# Tuning a minibinder against an SCP2 domain-containing protein

The target was an SCP2 domain-containing protein from Actinomycetes, and the binder was a helical minibinder of 91 residues.

Target sequence: MRESFTAVLERNRTLAGEFATEPYEAAWAAEARWFVRTLERTGTGTRMRVTTQVSPDGLHWCDLDAEREVAGDLASWESSGFGGWLRLKGTVEGGPDAGAEAAAKVMIYLALKS

Starting binder: DEVSNREWRLAQRVVSKMHKIVREHFADDEEIRESFRNIVRQLLIADTEDEFEDLRRAARDFIEEVGKKIDPDDEVYIRLYRLYKRLMRIQ

A model of the two together, with the target as the first chain:
């Protein structure tokens, strides 16, 4: 029987500029599905871009995939071929006319299956 | 009152450690796994102190269910009980 578990990596967190999510130990899982809910958006043209990262020890990180834009109220994508620890590393930036106030308040879920 | 992000992160870490033990020792026990999933559901929605108390209650129900299945002197129970107590002490 396949094991299933949904972890919350960020809860009601306001992201601005560069960020990384709380690391999650996922070595037991074969598949992962990310969910990013954007609860609030501040600033004109605010965009979020993320890269999925993996780690053998939760301390040293490398990229698993290419950077992607996180759009809409609920975004989702799959990660596979990982081992050890997972996190998202990314940025929240405003559009060309925005001031320095660009931010996004999010929930980030990691749904894992063995 | 709202639970701080620091308190919530501590709770998430405790629950993640509990999950590792449940995965390792209760893989074939649907009652224990379902009881543990209730902890996860409560953590997902907890925002206020009252909702955090609901999380604590779910953790109490879980450790009681484990106690019905394994001896309190069992190392698995002792490890889970320690994590349960850590969860109860988060402020």

The site lay mainly along the target's N-terminal stretch, where the hydrophobic F5 and V8 sat between the charged E3 and R11, with W28 nearby. The binder met it chiefly with its first two helices.

All structures and binding effects here were computed, and none was measured. Each candidate was made from, and compared with, the best design up to that point, called the reference.

## Candidate 1: D29N/V40N

D29N/V40N was predicted to be strongly beneficial. In the binder's second helix, V40 had rested against the target's F5. Asparagine kept that contact and added a hydrogen bond to the backbone of target T6, which valine's hydrocarbon side chain cannot make. Loop position 29 had no lasting target contact in either form. The new bond was a plausible explanation, although neither mutation was tested alone. Both were carried into the new reference.

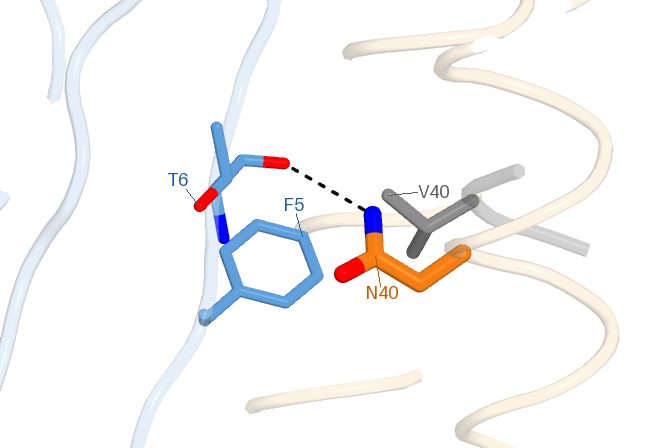
V40N beside target F5 and T6, with the old side chain in gray, the new one in orange and target residues in blue. The close-ups each come from a single predicted structure, whose polar contacts are dashed; some don't hold up in repeat predictions, and the text doesn't count them.

## Candidate 2: N40H

N40H was predicted to be neutral. Histidine preserved both the F5 contact and the hydrogen bond to the target's T6 backbone, and it leaned against T6 as well. Either polar side chain could apparently do this job, and N40 stayed.

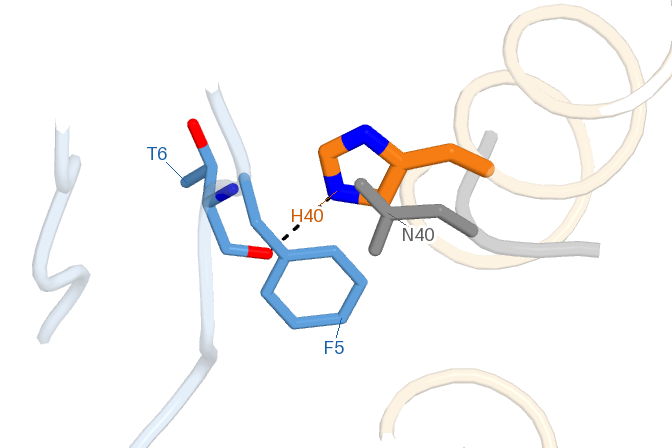
N40H with target residues F5 and T6.

## Candidate 3: L43V

Affinity was expected to be essentially unchanged by L43V. This second-helix residue bonded to the target's R11 through its own backbone, and valine did likewise. A main-chain interaction probably cared little about the shorter side chain. The reference kept leucine.

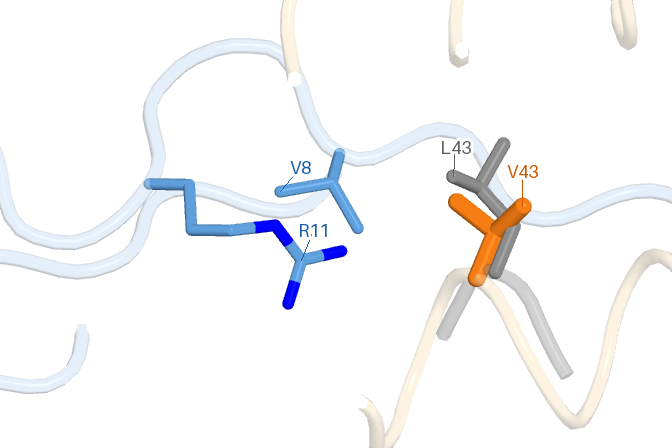
L43V near target V8 and R11.

## Candidate 4: F36L

F36L was predicted to be deleterious. From the second helix, the binder's F36 had lain against the target's F5, whereas leucine made no persistent contact with the target. Binder Q12 also lost its hold on target A7 and the V8 backbone. Leucine is hydrophobic too, but it seemed to lack the reach and broad face of the ring, so F36 remained.

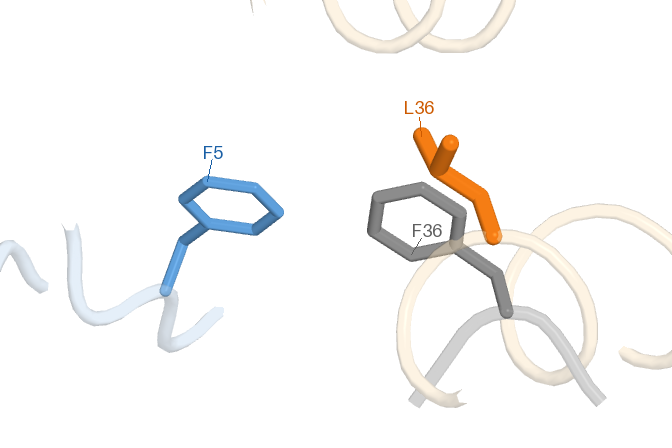
F36L next to target F5.

## Candidate 5: W8Y

W8Y was expected to enhance affinity. In the reference, this first-helix tryptophan lay against the target's R11, while tyrosine touched both R11 and V8. The binder's N-terminus also engaged: the backbones of V3 and S4 bonded to R11, and N5 bonded to R11's backbone. The smaller ring may have fitted better while leaving its neighbors room to approach. Y8 joined the reference.

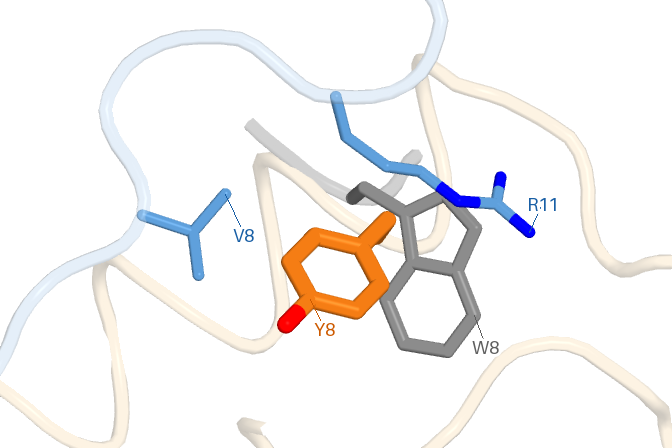
W8Y with target V8 and R11.

## Candidate 6: F36Y

A large loss of affinity was predicted for F36Y. Tyrosine still met the target's F5, so the local contact did not explain the drop. Elsewhere, binder S4, R13 and S16 lost polar links to target R11, E22 and Y24, respectively. The added hydroxyl may have been hard to accommodate in a hydrophobic spot. Phenylalanine was retained.

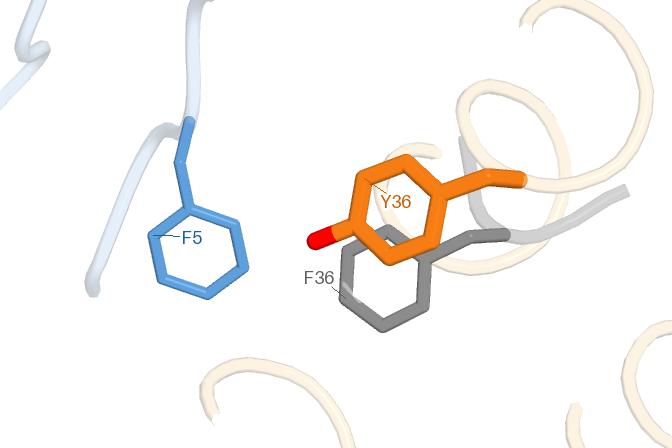
F36Y beside target F5.

## Candidate 7: Y8W/A27V

The pair Y8W/A27V was predicted to be strongly deleterious. With tryptophan back, the contact with target V8 disappeared, as did the bonds that binder V3, S4 and N5 had gained in candidate 5. Loop position 27 stayed clear of the target as either residue. The reversal fitted the earlier preference for tyrosine, but A27V could have added to the loss. Neither was kept.

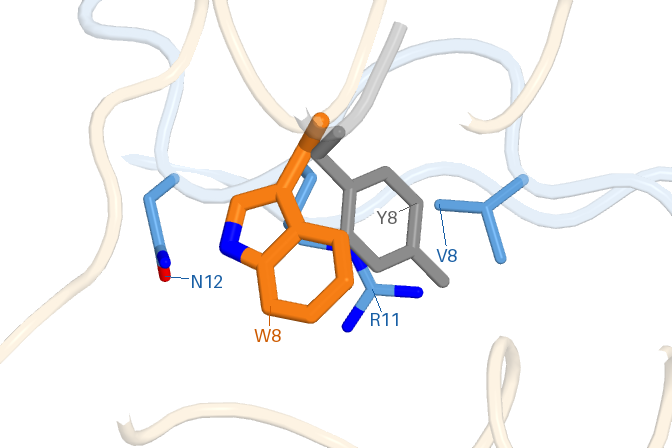
Y8W among target V8, R11 and N12.

## Candidate 8: S4L

S4L was expected to reduce affinity. The backbone of this serine, in the binder's N-terminal loop, had bonded to the target's R11, which leucine only grazed. Binder V3 lost its bond to R11 too, and N5 lost its bond to that residue's backbone. A bulky hydrophobic group perhaps shifted the whole segment, and serine stayed.

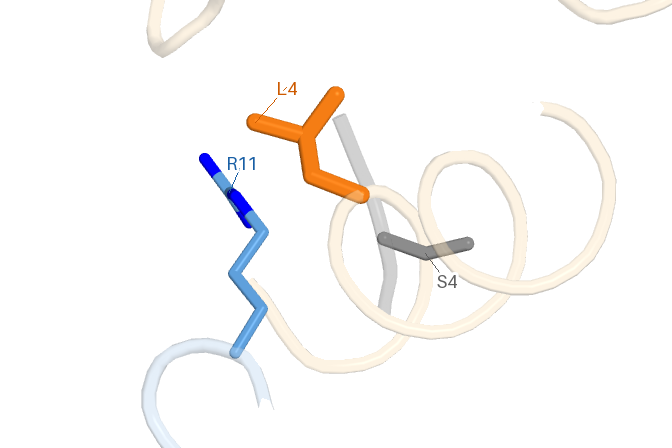
S4L near target R11.

## Candidate 9: Y8R

Y8R was predicted to reduce affinity sharply. Arginine still lay along the target's R11, but it brought two positive charges together and gave up the V8 contact. The binder's N-terminal bonding to R11 thinned, and new backbone bonds from L43 and L44 did not compensate. Repulsion and the missing ring probably both mattered. The reference held on to Y8.

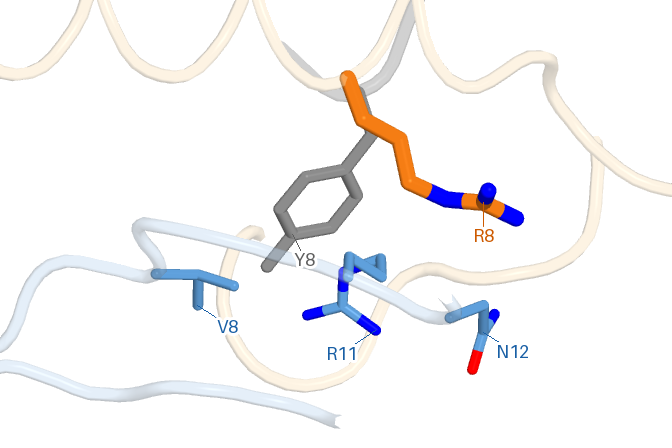
Y8R with target V8, R11 and N12.

## Candidate 10: H19F/R23Y

Together, H19F/R23Y were predicted to be neutral. Both positions lay in the binder's first helix. Phenylalanine gave up histidine's hydrogen bond to target E3, kept touching E3, F5 and W28, and added target S4. Tyrosine stayed against E3 but exchanged W28 for S114. Gains and losses may have cancelled, though the separate effects were unknown. The pair was not adopted.

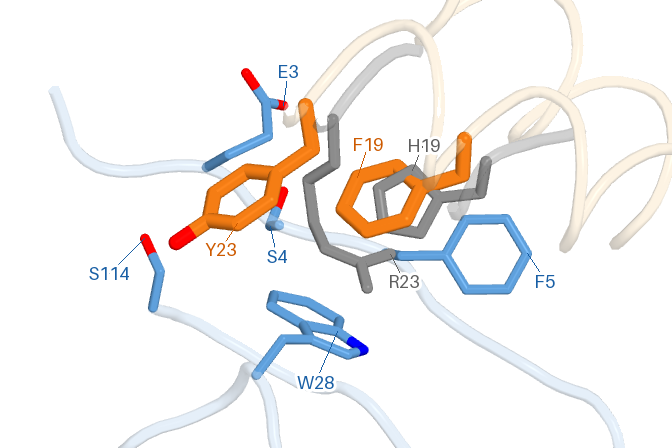
H19F/R23Y with target E3, S4, F5, W28 and S114.

## Candidate 11: Q12F

Q12F was predicted to be highly deleterious. Glutamine, in the first helix, had touched target A7 and hydrogen-bonded to the backbone of V8. Phenylalanine spread across target A7, L9, E22 and Y24 but could not make that bond, and the binder's N-terminal bonding to R11 was disrupted. Wider contact apparently could not replace a well-placed polar anchor, so Q12 stayed.

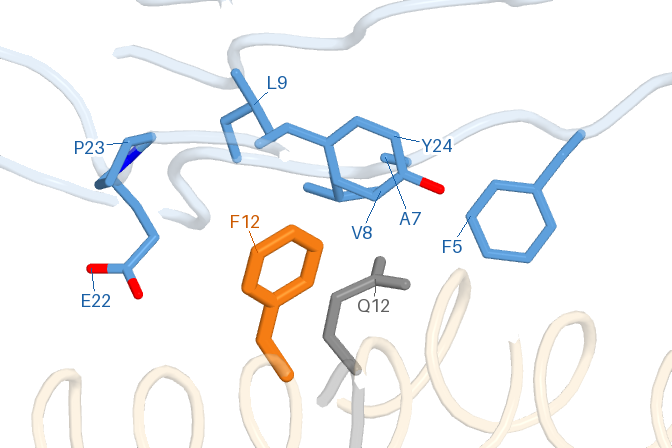
Q12F surrounded by target A7, V8, L9, E22 and Y24.

## Candidate 12: R23Q

Lower affinity was expected from R23Q. Glutamine touched the same target residues as arginine, E3 and W28, so the contacts offered no clear explanation. Losing a positive charge near the acidic E3 may have mattered, although the tyrosine in candidate 10 had been tolerated alongside H19F. Arginine was kept.

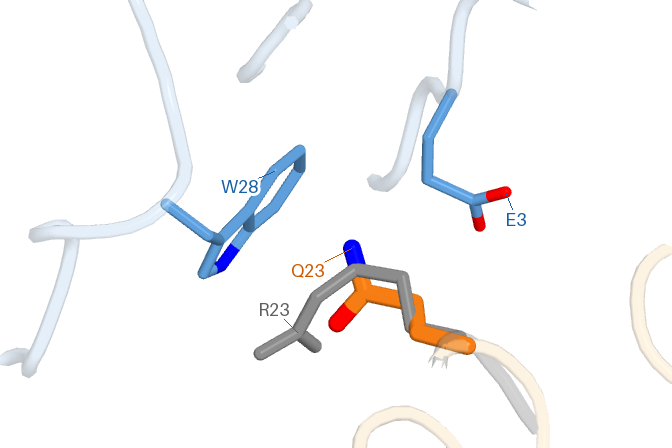
R23Q beside target E3 and W28.

## Candidate 13: V3W/Y8Q

V3W/Y8Q was expected to reduce affinity greatly. Glutamine at binder position 8 touched and hydrogen-bonded to the target's R11 but no longer reached V8. Tryptophan at position 3 lost valine's backbone bond to R11 and found no stable partner on the target. Binder S4 and N5 let go of R11 as well. The loss could not be assigned to either mutation, and both were dropped.

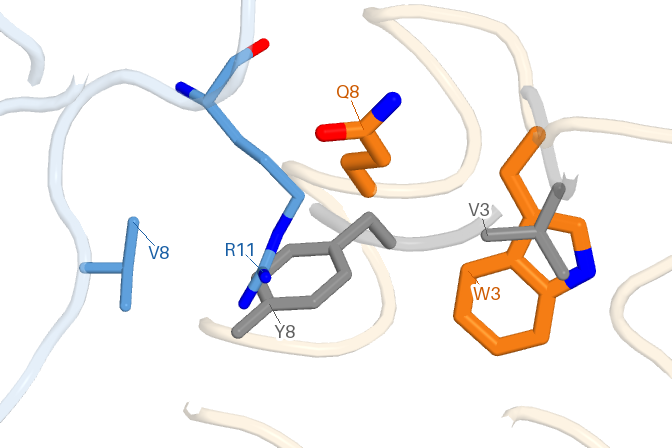
V3W/Y8Q near target V8 and R11.

## Candidate 14: L44M

The prediction for L44M was deleterious. Methionine kept this second-helix leucine's contacts with target T6 and Y109, reached V8, and added a backbone bond to R11. Meanwhile, binder V3, S4 and N5 each lost a bond to R11. The longer side chain may have gained locally at the expense of the N-terminus, and L44 remained.

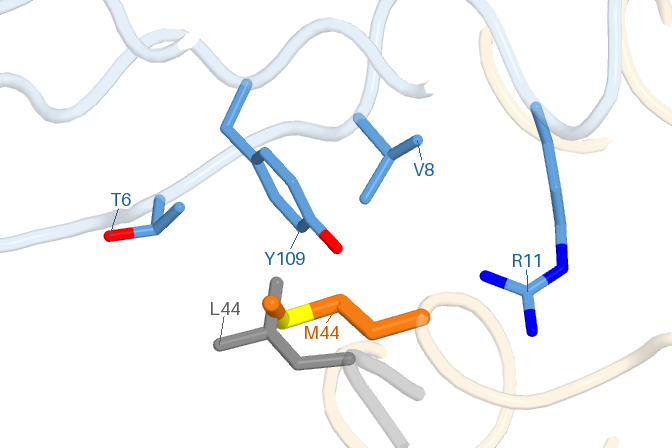
L44M with target T6, V8, R11 and Y109.

## Candidate 15: N5Y

N5Y was expected to lower affinity. At the start of the binder's first helix, asparagine had bonded to both the backbone and the side chain of target R11. Tyrosine instead bonded to target E10 and lay against target R13, while binder V3 and S4 lost their R11 bonds. The compact amide seemed better matched to R11, and it was retained.

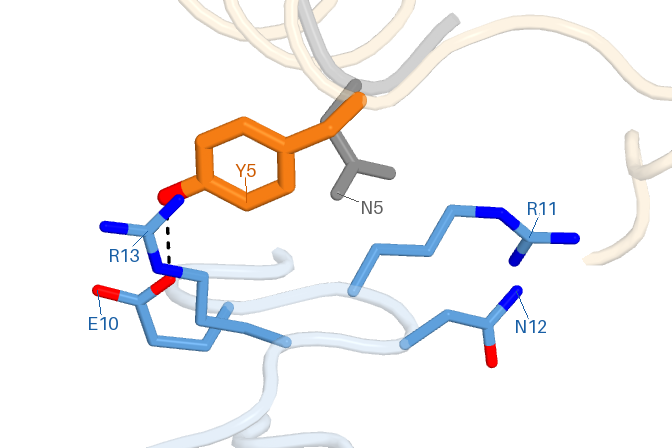
N5Y with target E10, R11, N12 and R13.

## Candidate 16: V3A/N5Q

V3A/N5Q was also predicted to be deleterious. Glutamine, one carbon longer than asparagine, bonded to the backbone of target N12 in place of R11. Alanine lost the backbone bond that binder V3 had made to R11, and binder D47 lost hydrogen bonds to R11 and N12. Amide length may have mattered, but V3A confounded the comparison. The reference did not change.

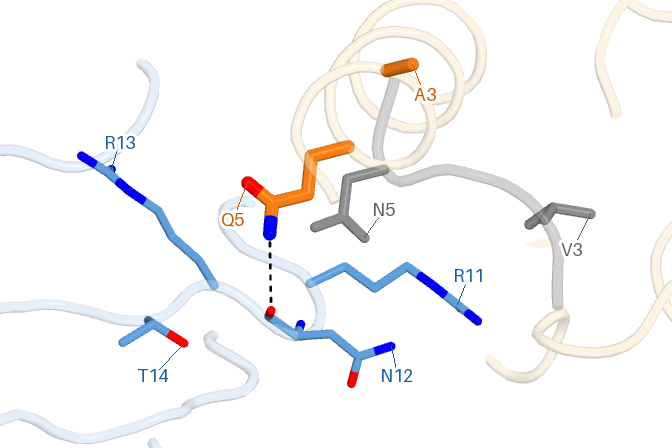
V3A/N5Q near target R11, N12, R13 and T14.

## Candidate 17: N5R

With N5R, affinity was expected to fall. Arginine lay against the target's R13 and made none of asparagine's bonds to R11, and the backbones of binder S4 and D47 also released R11. Every longer replacement at this position had left R11, suggesting that asparagine's short reach was what suited it. N5 stayed.

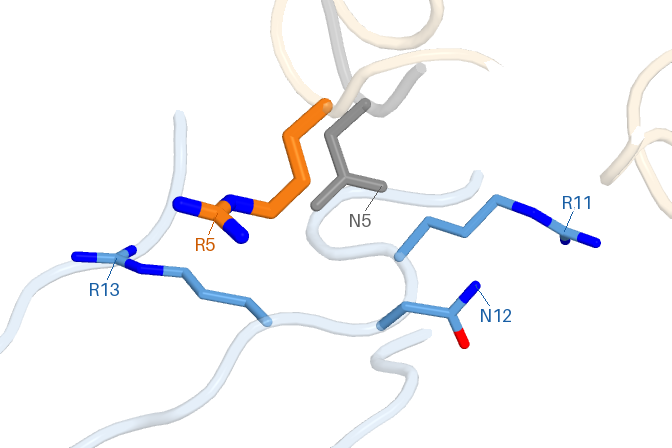
N5R beside target R11, N12 and R13.

## Candidate 18: S16I

S16I was predicted to be beneficial. This first-helix serine had touched and hydrogen-bonded to the target's Y24. Isoleucine gave up the bond but contacted both Y24 and F5, and binder E30 and R33 made new contacts with target M1. Covering both aromatic rings with a branched hydrophobic side chain probably outweighed the losses, which included binder S4's bond to R11 and L44's contact with Y109. I16 entered the reference.

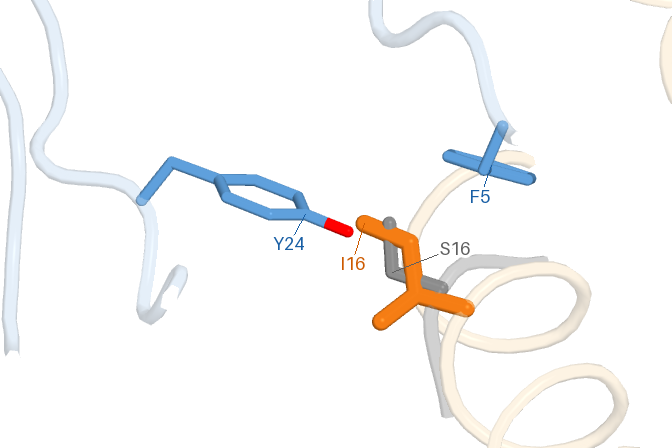
S16I with target F5 and Y24.

## Candidate 19: Y8F

Y8F was predicted to be neutral. Phenylalanine lay against target V8 and R11 just as tyrosine had, although binder D47 lost its backbone bond to R11. The six-membered ring, more than its hydroxyl, therefore appeared to be what counted. Tyrosine was left in place.

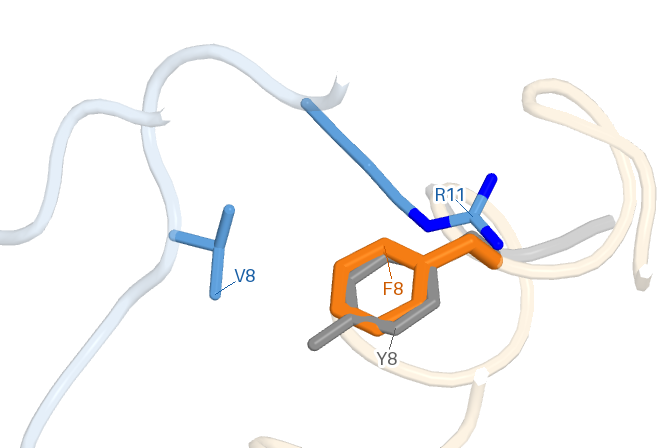
Y8F with target V8 and R11.

## The final design

Candidate 18 was the best overall, carrying W8Y/S16I/D29N/V40N. It was expected to have much higher affinity than the starting binder, and its interface was modelled with confidence.

Final binder: DEVSNREYRLAQRVVIKMHKIVREHFADNEEIRESFRNINRQLLIADTEDEFEDLRRAARDFIEEVGKKIDPDDEVYIRLYRLYKRLMRIQ

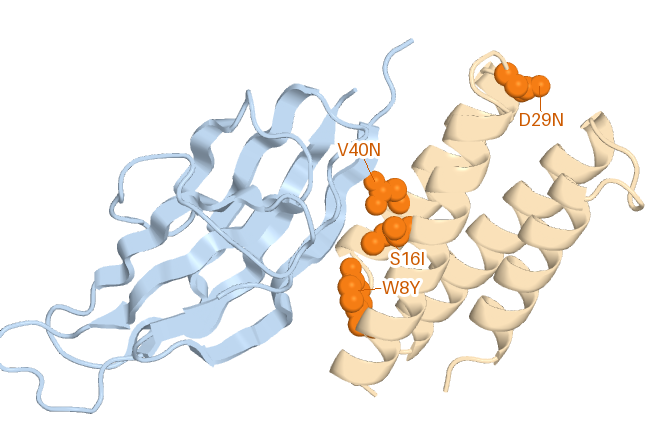
The final complex, with the target in pale blue, the binder in pale orange and the side chains that differ from the start as orange spheres.

## What the target wants

The predictions favored a hydrophobic cluster around the target's F5, supplied by binder V15, I16 and F36. Isoleucine at 16 also covered target Y24. Position 36 preferred phenylalanine to both the smaller leucine and the more polar tyrosine.

Along the target's strand, the favored designs offered hydrogen bonds to the backbone: glutamine at binder position 12 for V8, and asparagine or histidine at 40 for T6. Leucine at 44, also against T6, did better than methionine.

Around the target's R11, the predictions favored tyrosine or phenylalanine at binder position 8, a small serine at 4 and asparagine at 5, supported by the V3 backbone and a salt bridge from D47. At the other end, binder H19, R23 and R33 attended to target E3, with the first two also touching W28. An aromatic pair at 19 and 23 was tolerated, while glutamine at 23 was disfavored.

The changes to avoid, by these predictions, were tryptophan or a positive charge at position 8, bulky side chains at 4 and 5, and phenylalanine in place of Q12. Extra local contact tended not to pay when it disrupted the hydrogen bonding around the target's R11.